The target is protease synthase and sporulation negative regulatory protein PAI 1, from Mycobacteriales.

Target sequence, possibly a single domain: MERQLTLEVRPADATRLDELADVAARTFPLACPPSCTPDDVAAFIAGNLTPDRFADYLGDPDRTVFTAIEDDRILGYAMLIAGVPDDPDVAAAVTARPAVELSKMYVLPDAHGAGASAALMSATLQHAASTAAASTWLGVNQKNVRAQRFYRKHGFEVTGTKTFRVGAHLEEDYVMVRPV

Starting minibinder: MRELTPEQLEVVREAYRFAKSIPGIDDESLPFAVYQRALFYLGDEFDEDGIEDLFEEVLEYLR

The two are predicted to dock like this:
Amino acid sequence: MERQLTLEVRPADATRLDELADVAARTFPLACPPSCTPDDVAAFIAGNLTPDRFADYLGDPDRTVFTAIEDDRILGYAMLIAGVPDDPDVAAAVTARPAVELSKMYVLPDAHGAGASAALMSATLQHAASTAAASTWLGVNQKNVRAQRFYRKHGFEVTGTKTFRVGAHLEEDYVMVRPV
Amino acid sequence: MRELTPEQLEVVREAYRFAKSIPGIDDESLPFAVYQRALFYLGDEFDEDGIEDLFEEVLEYLR
Repeated sequence: MERQLTLEVRPADATRLDELADVAARTFPLACPPSCTPDDVAAFIAGNLTPDRFADYLGDPDRTVFTAIEDDRILGYAMLIAGVPDDPDVAAAVTARPAVELSKMYVLPDAHGAGASAALMSATLQHAASTAAASTWLGVNQKNVRAQRFYRKHGFEVTGTKTFRVGAHLEEDYVMVRPV
Repeated sequence: MRELTPEQLEVVREAYRFAKSIPGIDDESLPFAVYQRALFYLGDEFDEDGIEDLFEEVLEYLR
């Protein structure tokens, strides 16, 4: 099997949490809205994107983490969460249920053009189908036009809005939904 | 390709300062980080063609 010549998507490996957390720390700032300060970014990484926190995520039966790997290097990851949170805005926007949240999808900046985002999306959609979900949904910052185009290309449509907190600031997101 | 206004260029400069502060940022990643950061400020100011051209303007700025 010639694994080193192709991009692969695999479930996250619990023995590679330091690398996964490093990828998360390098990619999260890129999605931060203009209101985020470096201190806000550092606090979010320290609280949510550490190896110990990823160990918790991998152990959570409602979470699934995929990694995109090429030449034995993690290029990016996606995190999926079964369900719809109690947020009334999300509940109103995500009506086709059961639903799976695409909570995170991040790719290293130097890996753009390798197809990692599309491969992670394909794994996301295959996972949703395997769990008998009716839809996949996500939140995306209203100013992140490039990400919105990517999601729309893959069949997501805006169905509502919600807020998202980073640091002391609330940001406005679109809620986008794709039928499975 | 559209030229950036002085105000838009200042947004790119601020995006550069922010991107340089990202842990582990390297020369290969920096243009993409500056571009993604600038879109939060400038995304509403461009149509779809302008958004695609912004990356080339960031590369020019970083030259």

Every structure and binding effect described here is computed, not measured.

## Positions 18, 36 and 37

The starting binder has no reliable pose, so its contacts are unknown. What happens when it receives F18→G + Q36→K + R37→T? The calculation disfavors this variant. It has no dependable placement either, so contacts cannot tell us why.

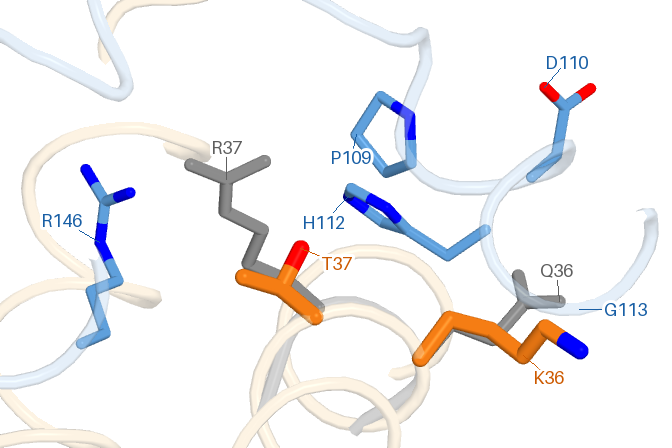
R37→T and Q36→K near target P109, H112 and R146, with the old binder laid onto the new pose (old side chains gray, new ones orange, target residues blue). Only one of the repeated predictions is pictured each time, with dashes for its possible hydrogen bonds; the text goes by what most predictions agree on, which may be fewer bonds.

## Position 18

What about F18→W alone, again with no known contacts to go on? It is favored by the calculation and becomes the current lead. A pose emerges in which W18 packs against target T37, P38 and V41 and hydrogen-bonds to the backbone of C36. Tryptophan probably suits this patch because it offers a broader ring and an NH donor that phenylalanine lacks.

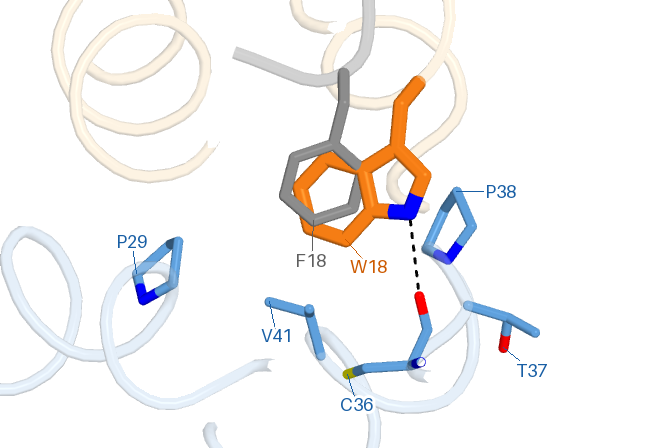
F18→W beside target C36, T37, P38 and V41.

## Positions 37, 40 and 55

Binder R37 hydrogen-bonds to the backbone of target P33 and P34, F40 rests on those prolines and target K143 and N144, and F55 meets target P109. How does R37→H + F40→Y + F55→I fare? It is disfavored, and the pose becomes uncertain. Histidine may be too short to replace arginine, though any of the mutations could be responsible.

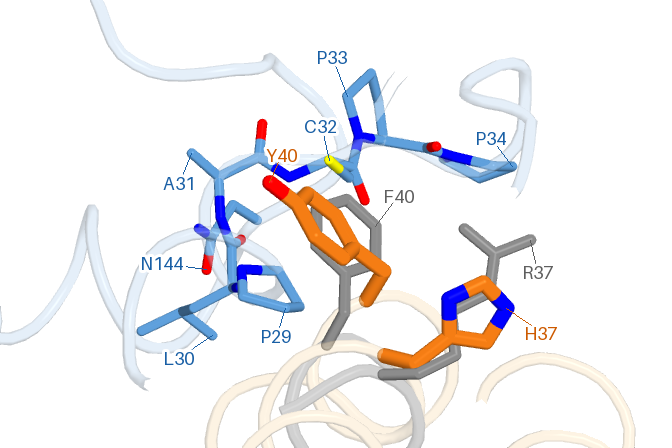
F40→Y and R37→H laid onto the earlier pose, near target P33, P34 and N144.

## Positions 18 and 35

W18 covers the target's P38 patch, while Y35 touches target P109 and hydrogen-bonds to H112. What follows from W18→H + Y35→D? The calculation strongly disfavors the pair and finds no clear placement. Smaller, more polar side chains plausibly give up too much packing.

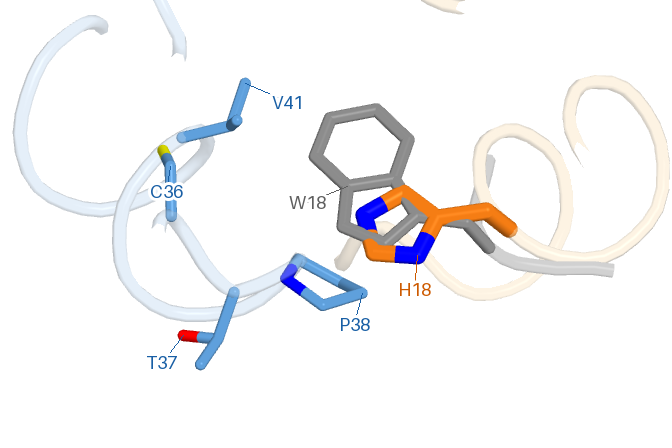
W18→H laid onto the earlier pose, by target C36, P38 and V41.

## Position 36

Binder Q36 lies against target T27, P29 and L30. What does adding a charge with Q36→E do? This variant is disfavored and cannot be placed reliably. In the current lead's pose, those uncharged neighbors probably offer a carboxylate little compensation for shedding water.

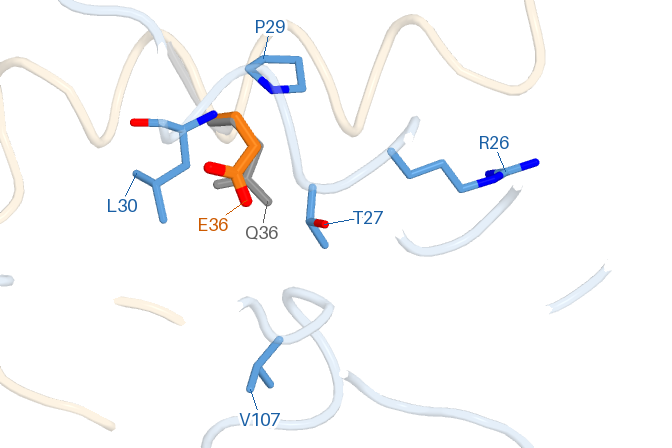
Q36→E laid onto the earlier pose, near target T27, P29 and L30.

## Position 35

Y35 sets its ring against target P109 and hydrogen-bonds to H112. How does a larger ring, Y35→W, compare? The calculation disfavors it. W35 touches both target residues but makes no hydrogen bond, and binder L39 leaves target L30. Either loss may contribute.

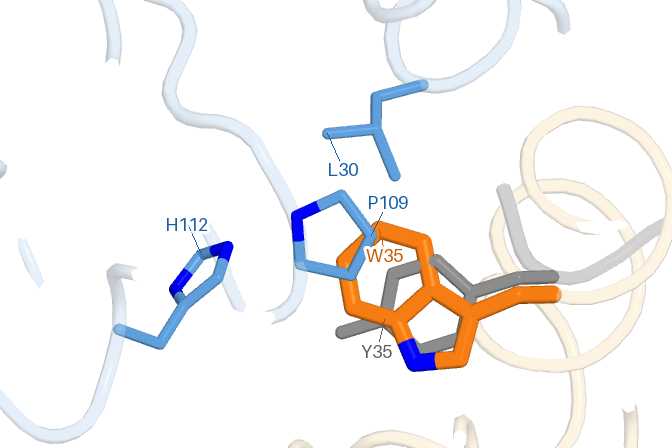
Y35→W with target L30, P109 and H112.

## Position 40

F40 spans target P33 and P34 on one loop and K143 and N144 on another. What if it shrinks but stays hydrophobic, through F40→V? The variant is heavily disfavored, with no trustworthy pose. Valine is probably too short to bridge the loops.

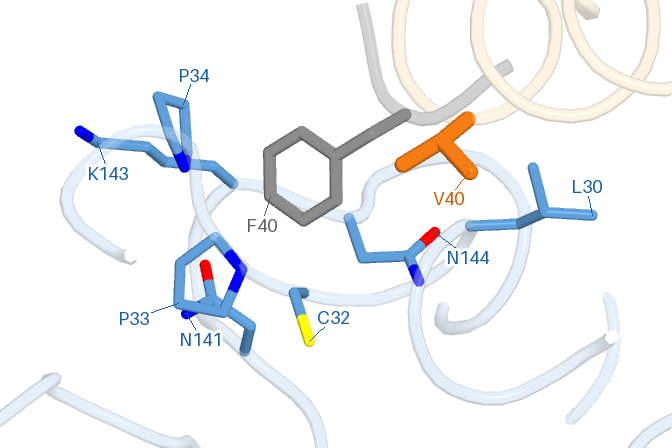
F40→V among target P33, P34, K143 and N144.

## Position 28

Binder E28 holds target R26 by a salt bridge and a backbone hydrogen bond. What comes of removing its charge with E28→Q? The calculation is essentially indifferent, and the current lead stays. Q28 keeps the backbone bond and replaces the salt bridge with a hydrogen bond, apparently a fair exchange.

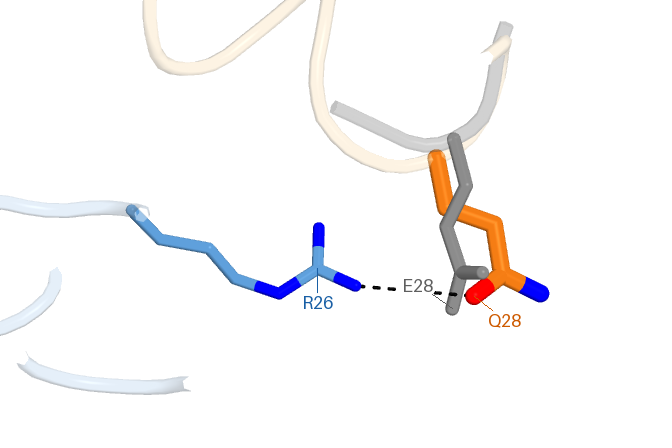
E28→Q beside target R26.

## Positions 18, 37 and 39

W18 bonds to the target backbone at C36, R37 does so at P33 and P34, and L39 touches target L30. Where does W18→F + R37→W + L39→V leave us? With a disfavored variant whose placement is unclear. Losing those backbone bonds is a plausible cause, though no mutation is isolated here.

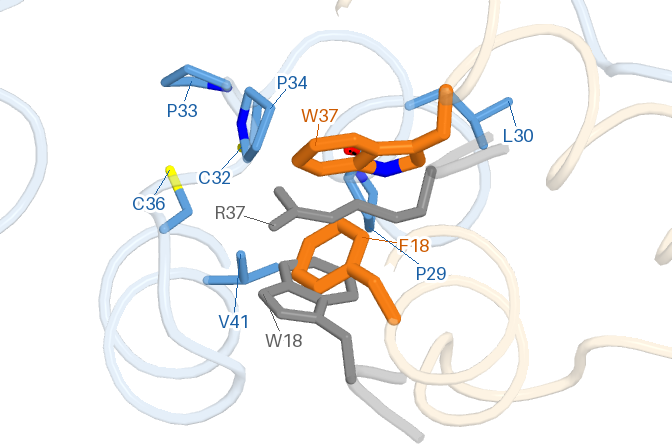
W18→F and R37→W near target P33, P34, C36 and V41.

## Position 37

R37 reaches from the binder's second helix to target P33 and P34. What would you expect of R37→P? It is strongly disfavored by the calculation, and no definite pose remains. Proline cannot donate arginine's hydrogen bonds and may also distort the helix.

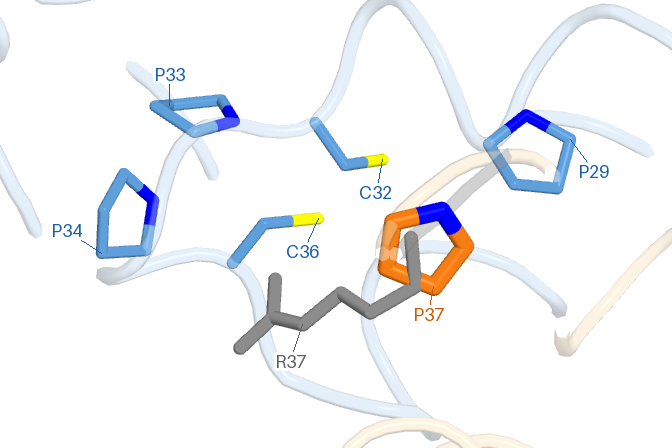
R37→P laid onto the earlier pose, by target C32, P33 and P34.

## Positions 18 and 32

W18 sits on target T37, P38 and V41, and F32 on target R26, L108 and P109. How does W18→F + F32→E turn out? The calculation disfavors it and leaves the pose unresolved. Undoing the earlier tryptophan gain probably hurts, and glutamate may suit the leucine and proline poorly.

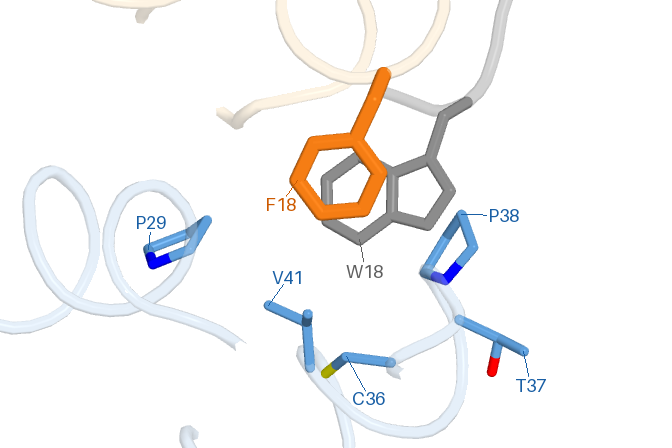
W18→F with target C36, T37, P38 and V41.

## Positions 22 and 52

I22, in a binder loop, touches target P38 and V41. E52, in the third helix, meets target H112 and hydrogen-bonds to the backbone of G113. What does I22→Y + E52→H bring? A sharply disfavored variant without a credible pose. Tyrosine may crowd the P38 patch, or histidine may forfeit the hydrogen bond.

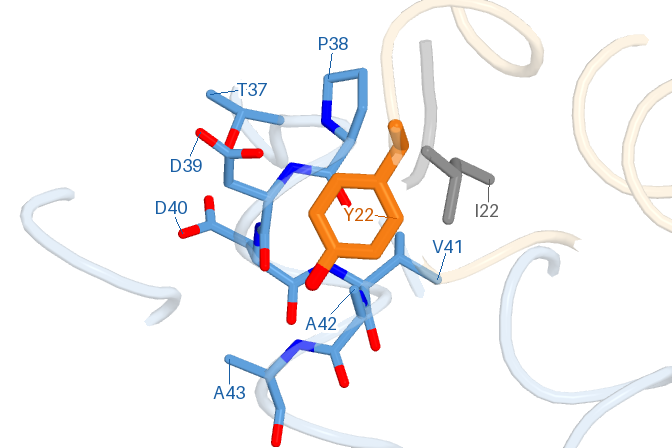
I22→Y laid onto the earlier pose, near target P38, V41 and A42.

## Positions 29 and 35

Binder S29 makes no lasting contact, whereas Y35 engages target P109 and H112. What is the net effect of S29→M + Y35→G? The pair is strongly favored by the calculation and joins W18 in the current lead.

The pose shifts, with M29 nestled among target R26, T27, L30, L108 and P109 and G35 out of steady contact. Binder I22 and I25 gain target P29, and W18 trades target T37 for C32. Binder P23 leaves target D39, and E28 loses its backbone bond to target R26. Flexible, nonpolar methionine plausibly fills an unused hollow, but removing tyrosine may also permit the shift, so neither earns sole credit.

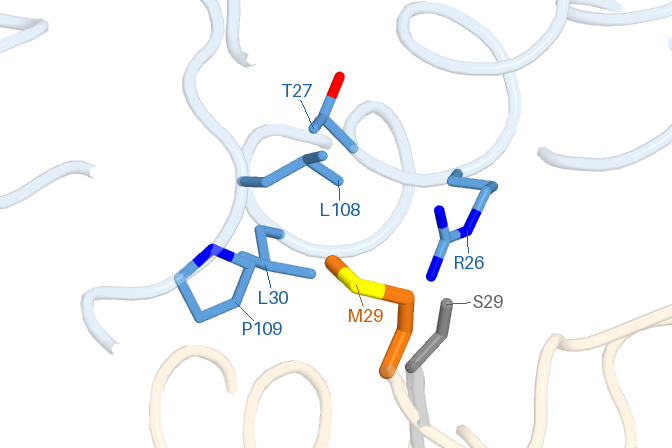
S29→M among target R26, T27, L30, L108 and P109, with the old binder laid onto the new pose.

## Position 36 in the shifted pose

Q36 now only grazes target L30, N144 and R146. How does Q36→E do in these surroundings? The calculation disfavors it. Yet E36 packs against target L30 and forms a salt bridge with R146, while binder R37 and F40 also gain contacts. The contacts do not explain this outcome.

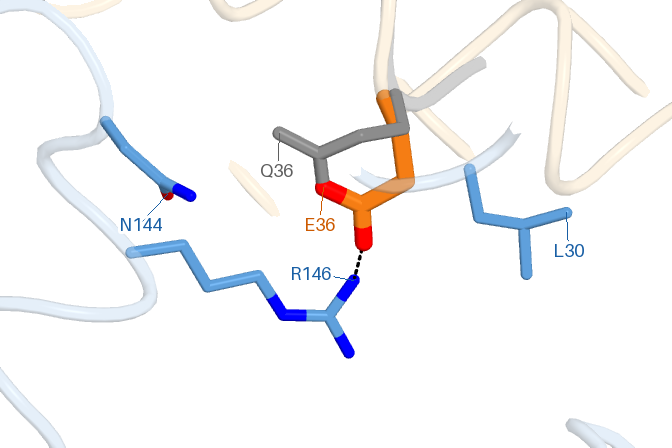
Q36→E with target L30, N144 and R146.

## Positions 33, 35 and 45

Binder A33 touches target P29, while G35 and E45 have no regular partner. What about A33→I + G35→W + E45→Q? This variant is favored, and all three mutations enter the current lead.

I33 covers target P29 and L30, W35 lies against target R146, and Q45 stays free. Binder R37 adds a bond to the backbone of target P33 and F40 reaches target N141, although binder I25 and F32 give up some packing. The added nonpolar surface at 33 and 35 may help, but their effects cannot be separated. Notice that W35, disfavored earlier, now faces a different part of the target.

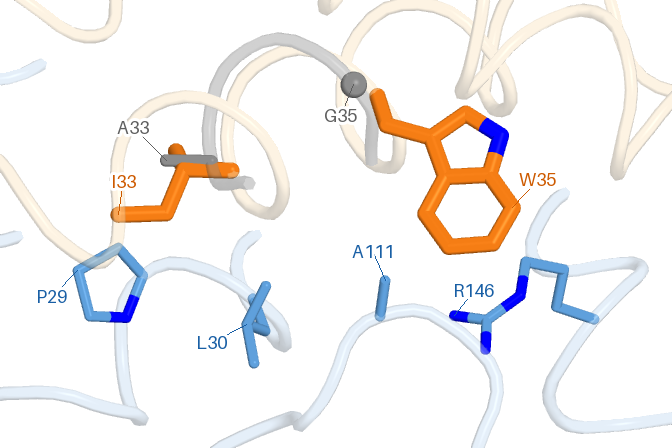
A33→I and G35→W near target P29, L30 and R146.

## Position 36 beside W35

Q36 now rests on target L30 and hydrogen-bonds to N144. What does Q36→E do here? It is neither favored nor disfavored, so glutamine stays. E36 keeps target L30 and swaps the hydrogen bond for a salt bridge to R146, while binder M29 loses target T27 and I33 loses target L30. The gains and losses may cancel.

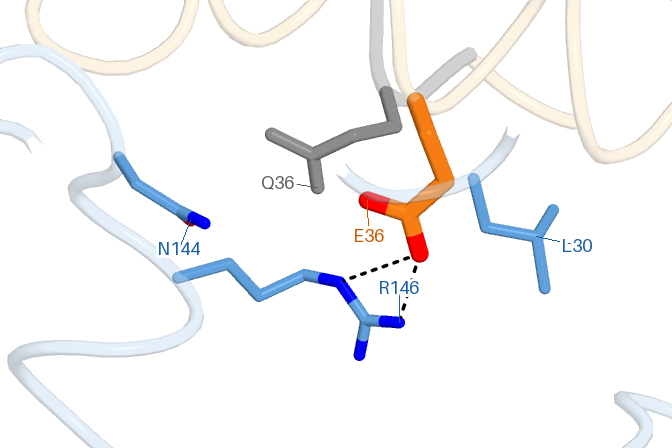
Q36→E beside target L30, N144 and R146.

## Positions 40 and 46

F40 contacts target C32, P33, P34, N141, K143 and N144, while binder loop residue F46 has no stable partner. How does F40→I + F46→H compare? It is disfavored by the calculation. I40 retains only target P34 and K143, H46 remains unengaged, and binder D26, M29 and W35 lose packing. Together with the valine result, this suggests that position 40 needs a ring's reach.

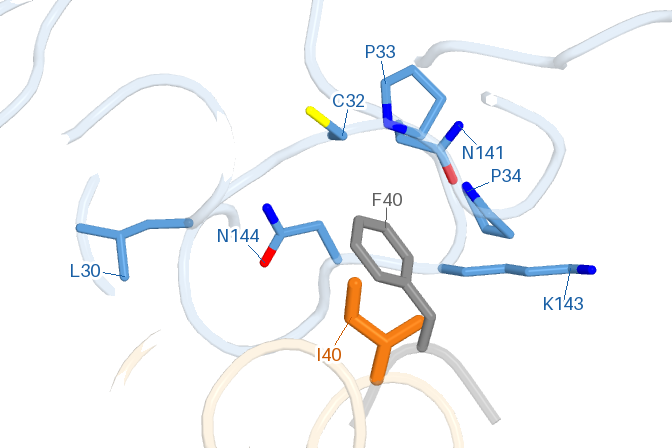
F40→I among target P33, P34, N141, K143 and N144.

## Position 56

E56, in the binder's third helix, has no persistent target contact. Does E56→G matter? The calculation shows no real preference, and the current lead stands. G56 is equally unengaged, which probably explains the tolerance, even though glycine can loosen a helix.

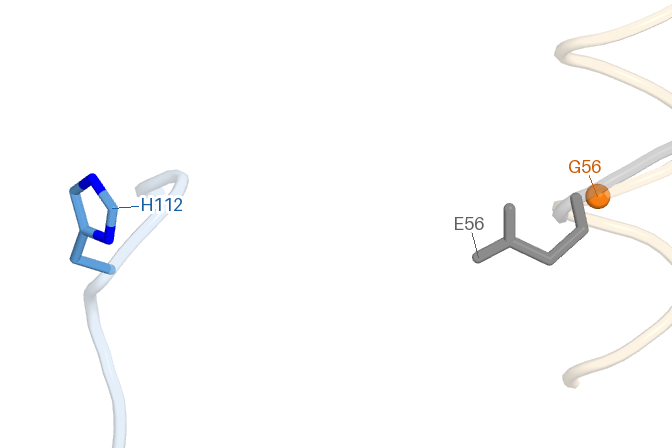
E56→G with target H112.

## What the target wants

The best design carries F18→W + S29→M + A33→I + Y35→W + E45→Q and is strongly favored over the start, with a confidently predicted interface.

Its sequence: MRELTPEQLEVVREAYRWAKSIPGIDDEMLPFIVWQRALFYLGDQFDEDGIEDLFEEVLEYLR

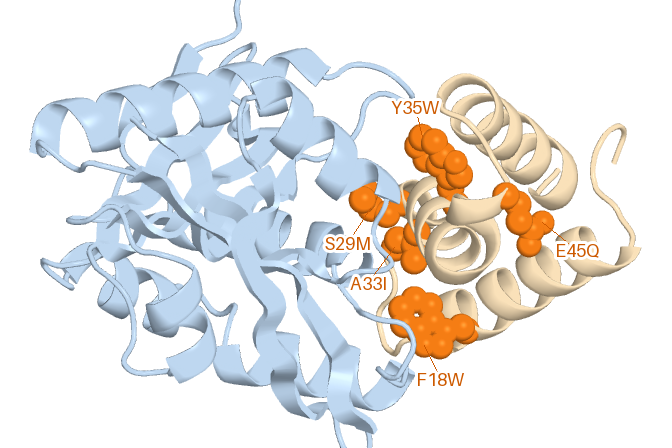
The final complex, with the target pale blue, the binder pale orange and side chains that differ from the start as orange spheres.

The predictions favor nonpolar packing on the target's proline-rich surface, secured by hydrogen bonds to its loop backbone. The clearest cases are tryptophan at binder position 18, against target C36, P38 and V41; arginine at 37, bonded to target P33 and P34; and phenylalanine at 40, bridging those prolines and target K143 and N144.

Methionine at 29 and isoleucine at 33, around target L30, and tryptophan at 35, on target R146, are favored too, but only as parts of combined changes. Binder I22 adds packing on target P38, and position 28 accepts glutamate or glutamine opposite target R26, at least in the earlier pose.

The predictions argue against proline at 37, smaller aliphatic side chains at 40 and smaller rings at 18. Glutamate at 36 is never favored, even with a modelled salt bridge, so an extra contact need not mean stronger predicted binding.